# Antibody changes at the surface of IRAK4

The target is interleukin-1 receptor-associated kinase 4 (IRAK4): GSSGSSGMNKPLTPSTYIRNLNVGILRKLSDFIDPQEGWKKLAVAIKKPSGDDRYNQFHIRRFEALLQTGKSPTCELLFDWGTTNCTVGDLVDLLVQIELFAPATLLLPDAVPQTVKSLPPSGPSSG

The starting antibody Fv, numbered sequentially along each chain: VH: QVQLQESGPGLVKPSQTLSLTCTVSAYSITTQGYWNWIRQHPGKGLEWIGYISPTGSTNYNPSLKSRVTISRDTSKNQFSLKLSSVTAADTAVYYCARLRRFGDKNSWGQGTTLTVSS VL: DIQMTQSPSSLSASVGDRVTITCRASQNVGTLLAWYQQKPGKVPKPLIYSASYLQSGVPSRFSGSGSGTDFTLTISSLQPEDVATYFCHQLYSYPNTFGAGTKLELK

The two are predicted to dock like this:
Amino acid sequence: GSSGSSGMNKPLTPSTYIRNLNVGILRKLSDFIDPQEGWKKLAVAIKKPSGDDRYNQFHIRRFEALLQTGKSPTCELLFDWGTTNCTVGDLVDLLVQIELFAPATLLLPDAVPQTVKSLPPSGPSSG
Amino acid sequence: QVQLQESGPGLVKPSQTLSLTCTVSAYSITTQGYWNWIRQHPGKGLEWIGYISPTGSTNYNPSLKSRVTISRDTSKNQFSLKLSSVTAADTAVYYCARLRRFGDKNSWGQGTTLTVSS
Amino acid sequence: DIQMTQSPSSLSASVGDRVTITCRASQNVGTLLAWYQQKPGKVPKPLIYSASYLQSGVPSRFSGSGSGTDFTLTISSLQPEDVATYFCHQLYSYPNTFGAGTKLELK
Repeated sequence: GSSGSSGMNKPLTPSTYIRNLNVGILRKLSDFIDPQEGWKKLAVAIKKPSGDDRYNQFHIRRFEALLQTGKSPTCELLFDWGTTNCTVGDLVDLLVQIELFAPATLLLPDAVPQTVKSLPPSGPSSG
Repeated sequence: QVQLQESGPGLVKPSQTLSLTCTVSAYSITTQGYWNWIRQHPGKGLEWIGYISPTGSTNYNPSLKSRVTISRDTSKNQFSLKLSSVTAADTAVYYCARLRRFGDKNSWGQGTTLTVSS
Repeated sequence: DIQMTQSPSSLSASVGDRVTITCRASQNVGTLLAWYQQKPGKVPKPLIYSASYLQSGVPSRFSGSGSGTDFTLTISSLQPEDVATYFCHQLYSYPNTFGAGTKLELK
């Protein structure tokens, strides 16, 4: 299975690995999550099974520094977190938890209540 | 892999407050997933009582909201249910559960029977 | 609240029969519907998640289908150990709600 860049023809499932997301999907996620420090809310929400933060303040500062180079903190965060074999379901669960409904709907539209899907795809300002 | 176990008194008198605790192992309650209480009345279906989220936010069934408090003790990895002003109608098997919206990682405790005896 | 209407409320079938149980939501729940099997005195056991995906360890004779408001659990060839009550559970909105159950018995 090489390449499919078109998410339209291959629906994502909750069990799809984040590391297998194509670049088109990752770019759309970045458009939704990078603004207004959405990437930081996501990074803080990611925990190890122990309950400890996966990403400490030094990791977060490293991701933040990417903005100065034109790179996406969301893309780098998902690349790193994806090495743990986390799934689209894991990501959507966190996105709903931190009230980033637009990217959650992008990934698994059936996972987001209909009443929240019509909200603007703005940053996470208030959740 | 995550395991949940309910504990509580088994018998409560009418008008008192029932208090149940769920001890969670192998997985911290501050991680992903929502920590729920669900009950099943004798010979009837299942009723969702409420949850506490990984961040500590709560949400309760409107039918019970005035009587329900769900809380947690993250140092003991426990979450608890208090249901005030109980009546015989509150007699049920009470389950704690980790529920995830997709259903693929849902885990239930073994259940504990609570009887309200007048 | 989203009401889940399950039918039939009970049924009897013979070993080897194909069994179909339905669940109807009063509102669109997408595919956020789970099926559970509950034997007397036991906790509900997850069977199907997201309408159509088998939980790990569940025999392949179980399948689920549907989206939106109409959902079906099918047992392709009933076995004696499948005697139980089956529940659907919508996870789309709060309060999460369950069907009233379908009690399945052997003839």

Every structure and binding effect we discuss is computed, not measured.

## Variant 1: heavy-chain Arg101Leu + light-chain Leu91Gly

We begin with heavy-chain Arg101, in CDR-H3, which hydrogen-bonds to the target's Ala111 backbone and rests against Pro113. Light-chain Leu91, in CDR-L3, has no stable target contact.

This variant ranks far lower, so the starting design remains our baseline. No reliable binding pose emerges. Leucine cannot supply arginine's side-chain hydrogen bond, which may matter, but we cannot separate the two changes.

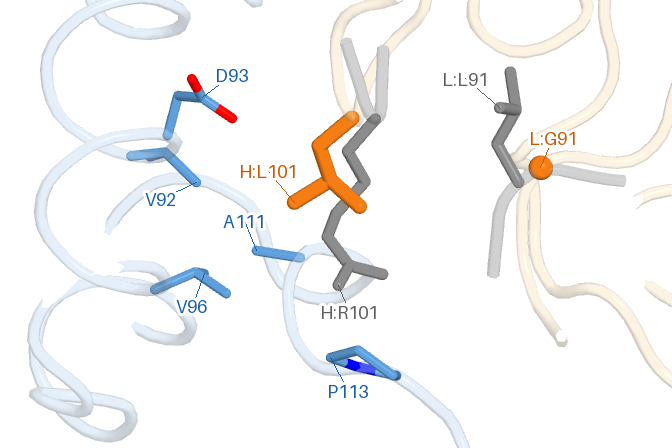
Heavy-chain Arg101Leu + light-chain Leu91Gly near target Asp93, Ala111 and Pro113, with old side chains gray, new ones orange and target residues blue. In every panel, a dashed line is a polar contact in that particular model; the text goes by what most predictions agree on, which may be fewer bonds.

## Variant 2: heavy-chain Gly103Phe

Further along CDR-H3, heavy-chain Gly103 makes no lasting contact with the target.

Phenylalanine here is predicted to be severely damaging, and we discard it. The antibody no longer settles into a dependable pose. Perhaps the loop needs glycine's backbone freedom, or has no room for a ring.

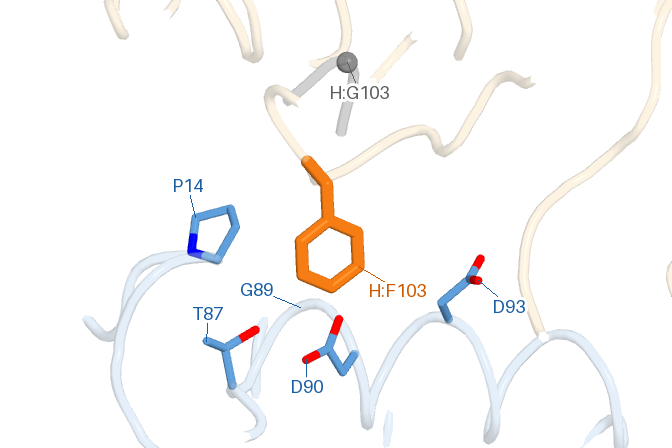
Heavy-chain Gly103Phe laid onto the baseline pose, near target Pro14, Gly89 and Asp90.

## Variant 3: heavy-chain Thr30Lys + light-chain Tyr53Leu

Heavy-chain Thr30, in CDR-H1, only grazes the target's Lys47 and Gly51. Light-chain Tyr53, in CDR-L2, lies against target Thr13.

The predicted effect is positive, and both changes enter the baseline. Lys30 now rests on Gly51, while Leu53 keeps the Thr13 contact. The longer lysine may reach the target more easily, or the smaller leucine may fit better; either could be responsible.

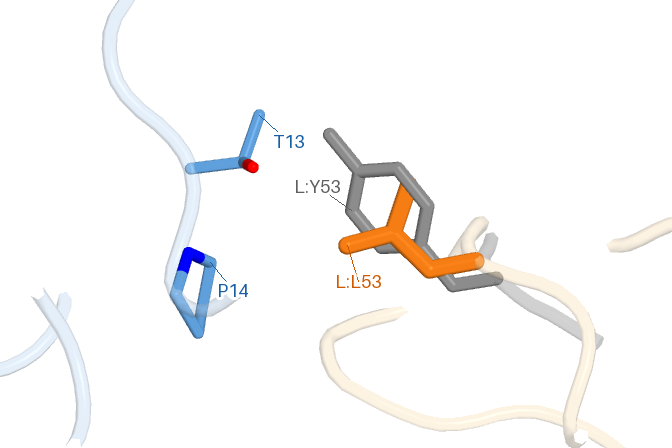
Light-chain Tyr53Leu beside target Thr13 and Pro14.

## Variant 4: light-chain Thr31Lys

In our current baseline, light-chain Thr31 of CDR-L1 sits against the target's Asp110.

Lysine is expected to enhance affinity, so we carry it forward. Its backbone hydrogen-bonds to Asp110. Elsewhere, heavy-chain Arg100 bonds to the target's Gly89 backbone, heavy-chain Asp104 meets Pro14, and light-chain Tyr92 leans on Gln114. A positive charge plausibly suits the nearby aspartate, but no salt bridge appears, so the gain may come from better overall seating.

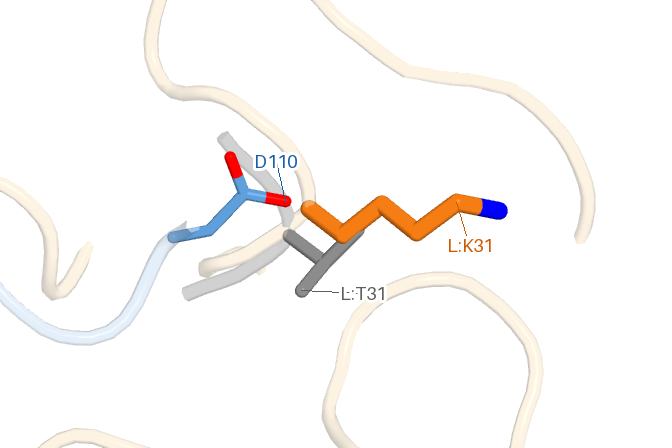
Light-chain Thr31Lys next to target Asp110.

## Variant 5: heavy-chain Arg101Ile

Now we change heavy-chain Arg101 alone, with its bond to the target's Ala111 backbone and its contact with Pro113.

The variant ranks far below the baseline and is dropped. Isoleucine touches target Asp93, Val96 and Pro113, but the Ala111 bond disappears and the pose shifts. Heavy-chain Lys30 leaves Gly51, heavy-chain Asp104 leaves Pro14, and light-chain Lys31 loses its bond to Asp110. Nonpolar packing apparently cannot replace arginine's long, polar anchor.

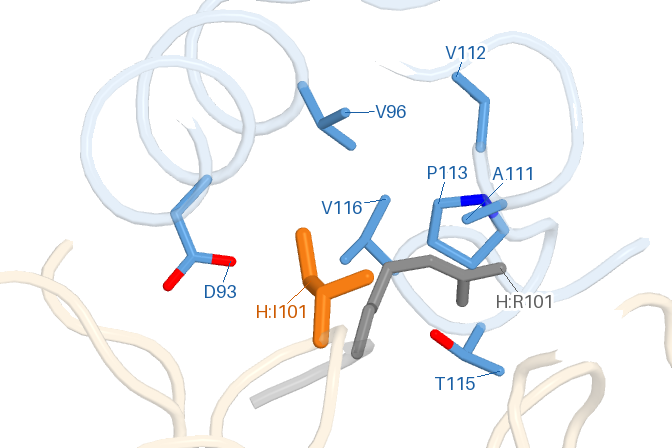
Heavy-chain Arg101Ile among target Asp93, Val96, Ala111 and Pro113.

## Variant 6: heavy-chain Lys30Thr + Gly103Phe

Heavy-chain Lys30 rests on target Gly51, while heavy-chain Gly103 has no steady partner on the target.

Together the changes are predicted to be very harmful, and we keep neither. The model finds no trustworthy pose. Gly103Phe does this on its own in variant 2, so it is the likelier cause.

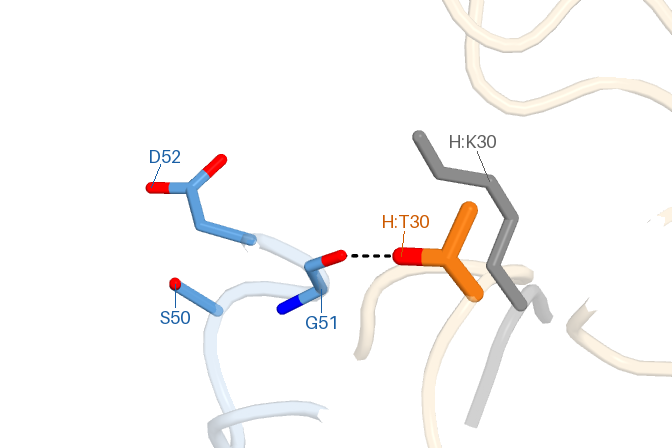
Heavy-chain Lys30Thr beside target Ser50, Gly51 and Asp52.

## Variant 7: heavy-chain Phe102Ala + Asn106Gly

Heavy-chain Phe102, in CDR-H3, fills a nonpolar patch formed by target Pro14, Val92, Leu108 and Ala111. Heavy-chain Asn106, in the same loop, has no stable target contact.

This pair is expected to reduce affinity, so the baseline stands. Ala102 reaches only Pro14, and Gly106 adds no contact. Heavy-chain Pro54 gains contact with target Gln97, and the heavy-chain Arg101 backbone bonds to Asp93. However, light-chain Lys31 loses its Asp110 bond, and light-chain Tyr92 loses Pro113 and its Gln114 bond. Removing the ring may loosen this side of the interface, though Asn106Gly could contribute.

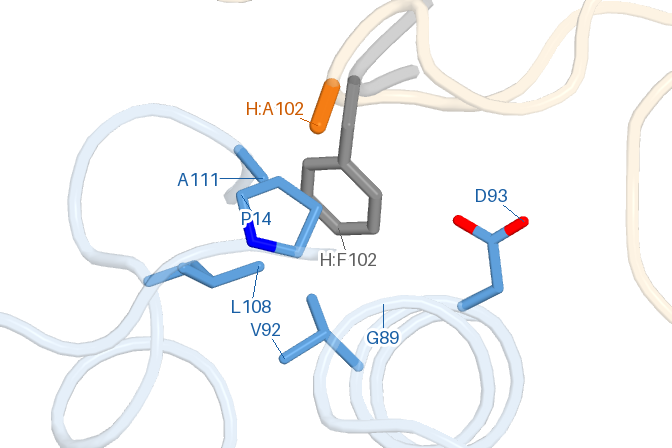
Heavy-chain Phe102Ala facing target Pro14, Val92, Leu108 and Ala111.

## Variant 8: heavy-chain Lys30Thr + Pro54Thr

Here we take heavy-chain Lys30, on target Gly51, together with heavy-chain Pro54 of CDR-H2, which just brushes target Gln97.

The combination ranks higher and becomes the baseline. Thr54 hydrogen-bonds to Gln97, which proline's side chain cannot do. Thr30 again only skims the target, but heavy-chain Thr31 trades its Pro49 contact for packing on Lys47 and bonds to the backbones of Lys48 and Gly51. These hydrogen bonds offer a plausible explanation, although neither change is isolated.

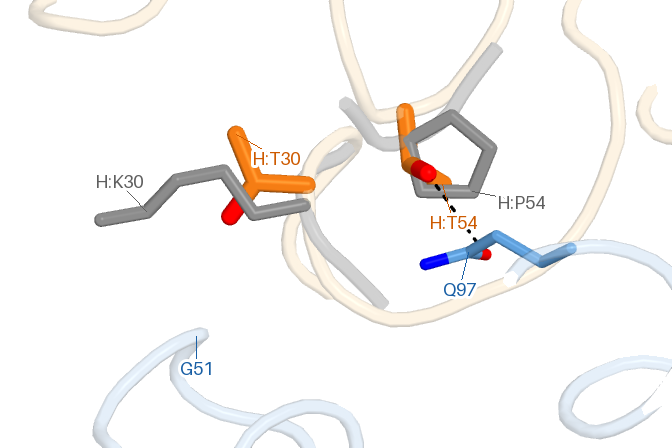
Heavy-chain Lys30Thr + Pro54Thr with target Gly51 and Gln97.

## Variant 9: heavy-chain Arg101Ile + Gly103Phe

Heavy-chain Arg101 now bonds to the backbones of target Asp110 and Ala111 and lies against Ala111 and Pro113. Heavy-chain Gly103 still lacks a steady contact.

The predicted effect is strongly negative, and we set the variant aside. No convincing pose forms. Each change has already fared badly alone, and together they probably remove an anchor while distorting its loop.

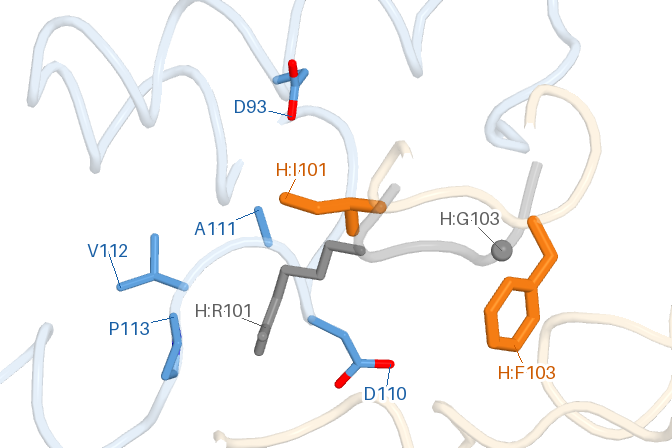
Heavy-chain Arg101Ile + Gly103Phe laid onto the baseline pose, near target Asp110, Ala111 and Pro113.

## Variant 10: heavy-chain Thr54Pro + Phe102Ala

Heavy-chain Thr54 holds its hydrogen bond to target Gln97, and heavy-chain Phe102 covers Pro14, Val92, Leu108, Asp110 and Ala111.

We see a large drop in rank and retain the baseline. Pro54 hardly reaches Gln97, and Ala102 keeps only Pro14. In CDR-H1, heavy-chain Ser28 loses target Ser50, Thr31 loses its Gly51 bond, and Gln32 trades Asp93 for Leu94. Giving up both polar and nonpolar contacts probably explains the fall.

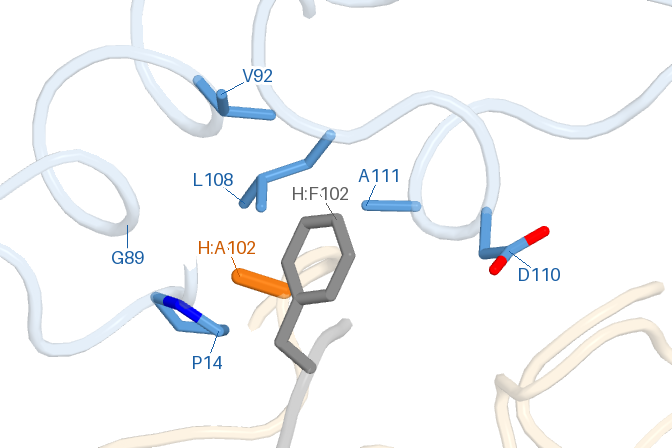
Heavy-chain Phe102Ala near target Pro14, Val92, Leu108 and Asp110.

## Variant 11: heavy-chain Phe102Ala

Next we change only heavy-chain Phe102, whose ring spans target Pro14, Val92, Leu108, Asp110 and Ala111.

Alanine is expected to reduce affinity sharply, and the baseline holds. It touches just Pro14 and Gly89, while light-chain Lys31 gains packing against Asp110. In this setting, a methyl group seems too small to replace the ring's nonpolar coverage.

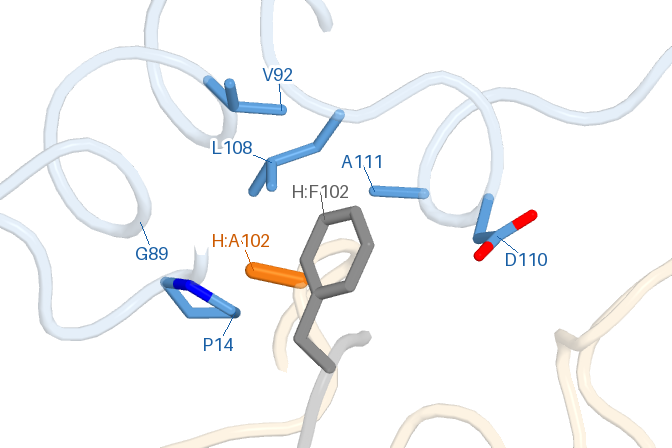
Heavy-chain Phe102Ala with target Pro14, Gly89, Val92, Leu108 and Ala111.

## Variant 12: heavy-chain Gly103Phe

We revisit heavy-chain Gly103 in the current baseline, where it still has no persistent target contact.

The change is predicted to be highly damaging and is not kept. Again there is no reliable pose, suggesting that the gains elsewhere have not eased this loop's need for a small or flexible residue.

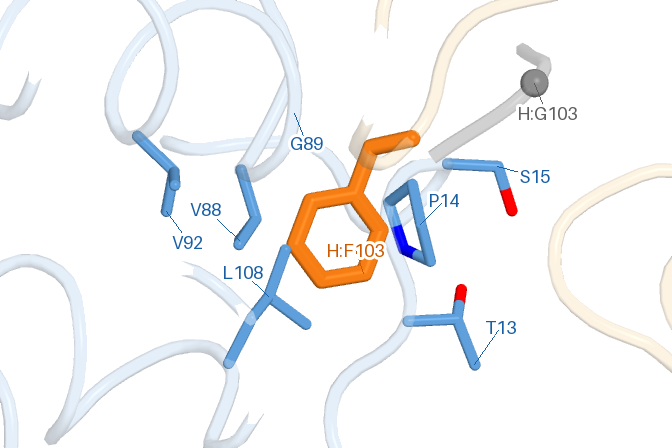
Heavy-chain Gly103Phe laid onto the baseline pose, near target Thr13, Pro14, Val92 and Leu108.

## Variant 13: heavy-chain Phe102Ala + light-chain Leu91Gly

Heavy-chain Phe102 lies across target Pro14, Val92, Leu108, Asp110 and Ala111. Light-chain Leu91 has no steady hold on the target.

The pair is predicted to be advantageous, and both changes join the baseline. Ala102 touches only Pro14, and Gly91 makes no stable contact. However, the heavy-chain Gly33 backbone now bonds to target Asp93 and Gln97, and heavy-chain Gln32 rests on Leu94.

Compare variant 11: adding Leu91Gly turns a large loss into a gain. Perhaps removing leucine lets the trimmed CDR-H3 settle differently, bringing CDR-H1 against the target helix. We have no result for Leu91Gly alone.

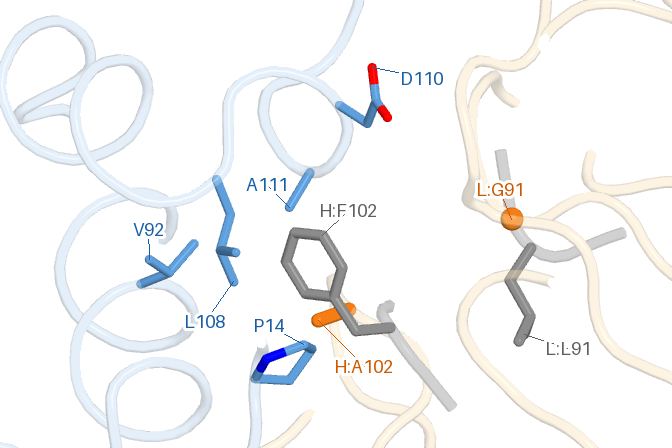
Heavy-chain Phe102Ala + light-chain Leu91Gly near target Pro14, Val92, Leu108 and Ala111.

## Variant 14: heavy-chain Arg101Ser

Heavy-chain Arg101 now bonds through its backbone to target Asp93, packs against Val96, Ala111 and Pro113, and bonds to the Ala111 backbone.

Serine ranks lower, so arginine stays. Ser101 keeps Asp93 and Val96 but loses Ala111 and Pro113, and the pose moves. Light-chain Lys31 exchanges its Asp110 bond for simple packing, and light-chain Tyr92 leaves Asp110. Heavy-chain Asp104 escapes the like charge of target Asp90, evidently without enough benefit. Polarity without reach seems insufficient here.

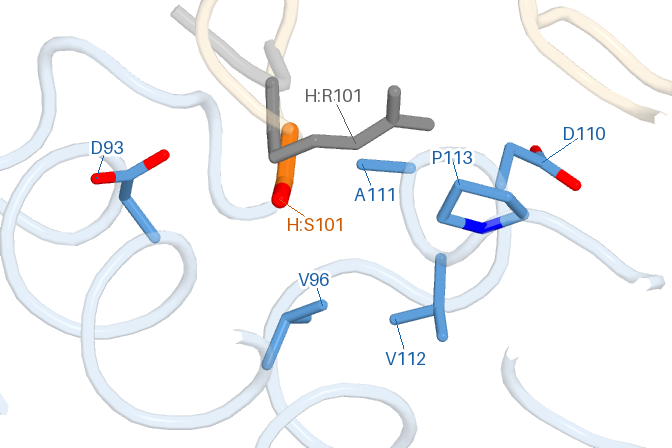
Heavy-chain Arg101Ser among target Asp93, Val96, Ala111 and Pro113.

## Variant 15: light-chain Gly30Val

Light-chain Gly30, in CDR-L1, makes only glancing contact with target Asp110.

The predicted effect is large and negative, and we keep glycine. Valine does pack against Asp110, but light-chain Lys31 loses its backbone bond to that residue, and light-chain Tyr92 loses contact with it too. The branched, nonpolar side chain probably crowds out better partners for the aspartate.

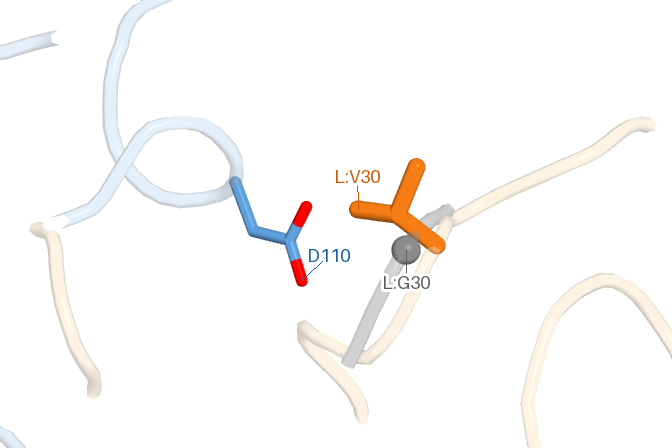
Light-chain Gly30Val beside target Asp110.

## Variant 16: heavy-chain Gln32Met

Heavy-chain Gln32, in CDR-H1, lies against Asp90 and Leu94 on the target helix.

Methionine is predicted to be helpful, and we adopt it. It keeps those contacts and adds Asp93. Heavy-chain Tyr34 also meets Asp93, and the heavy-chain Thr54 backbone bonds to Gln97. A flexible, nonpolar side chain plausibly suits Leu94 better than an amide does.

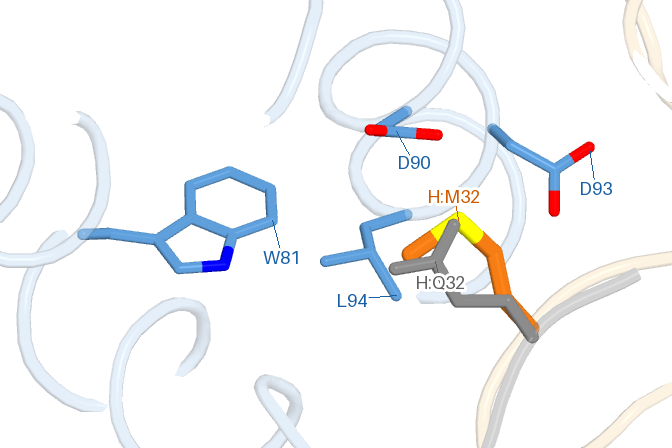
Heavy-chain Gln32Met among target Trp81, Asp90, Asp93 and Leu94.

## The final design and what the target asks for

Variant 16 is our best design, ranking far above the start with a confidently predicted interface. It carries heavy-chain Gln32Met + Pro54Thr + Phe102Ala and light-chain Thr31Lys + Tyr53Leu + Leu91Gly.

Its sequence is: VH: QVQLQESGPGLVKPSQTLSLTCTVSAYSITTMGYWNWIRQHPGKGLEWIGYISTTGSTNYNPSLKSRVTISRDTSKNQFSLKLSSVTAADTAVYYCARLRRAGDKNSWGQGTTLTVSS VL: DIQMTQSPSSLSASVGDRVTITCRASQNVGKLLAWYQQKPGKVPKPLIYSASLLQSGVPSRFSGSGSGTDFTLTISSLQPEDVATYFCHQGYSYPNTFGAGTKLELK

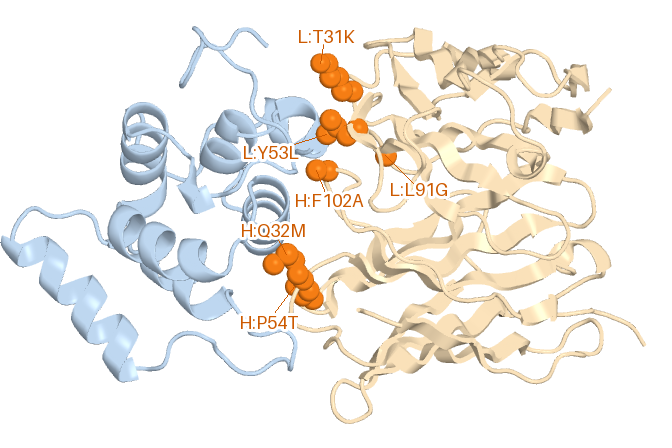
The final complex, with the target pale blue, the antibody pale orange and side chains that differ from the start as orange spheres.

Along the target helix from Gly89 to Gln97, the predictions favor positive charges and hydrogen bonds. Heavy-chain Arg100 forms salt bridges with Asp90 and Asp93, and heavy-chain Lys105 pairs with Asp90. The heavy-chain Gly33 backbone bonds to Asp93 and Gln97, a small polar residue at heavy-chain 54 also serves Gln97, and nonpolar heavy-chain Met32 covers Leu94. Nearby, heavy-chain Tyr27, Ser28 and Thr31 hold the target's Lys47–Pro49 loop through packing and bonds to its backbone.

Around target Asp110 to Gln114, the predictions favor a long hydrogen-bond donor, arginine, at heavy-chain 101, supported by light-chain Lys31, Leu32 and Tyr92. Facing target Pro14, heavy-chain 102 prefers phenylalanine to alanine while light-chain 91 is leucine, yet alanine paired with glycine there ranks higher still.

Finally, the predictions argue against shortening heavy-chain Arg101 or making it nonpolar, against trimming Phe102 without its partner change, and against bulk at heavy-chain Gly103 or light-chain Gly30, even though those glycines make little contact with the target.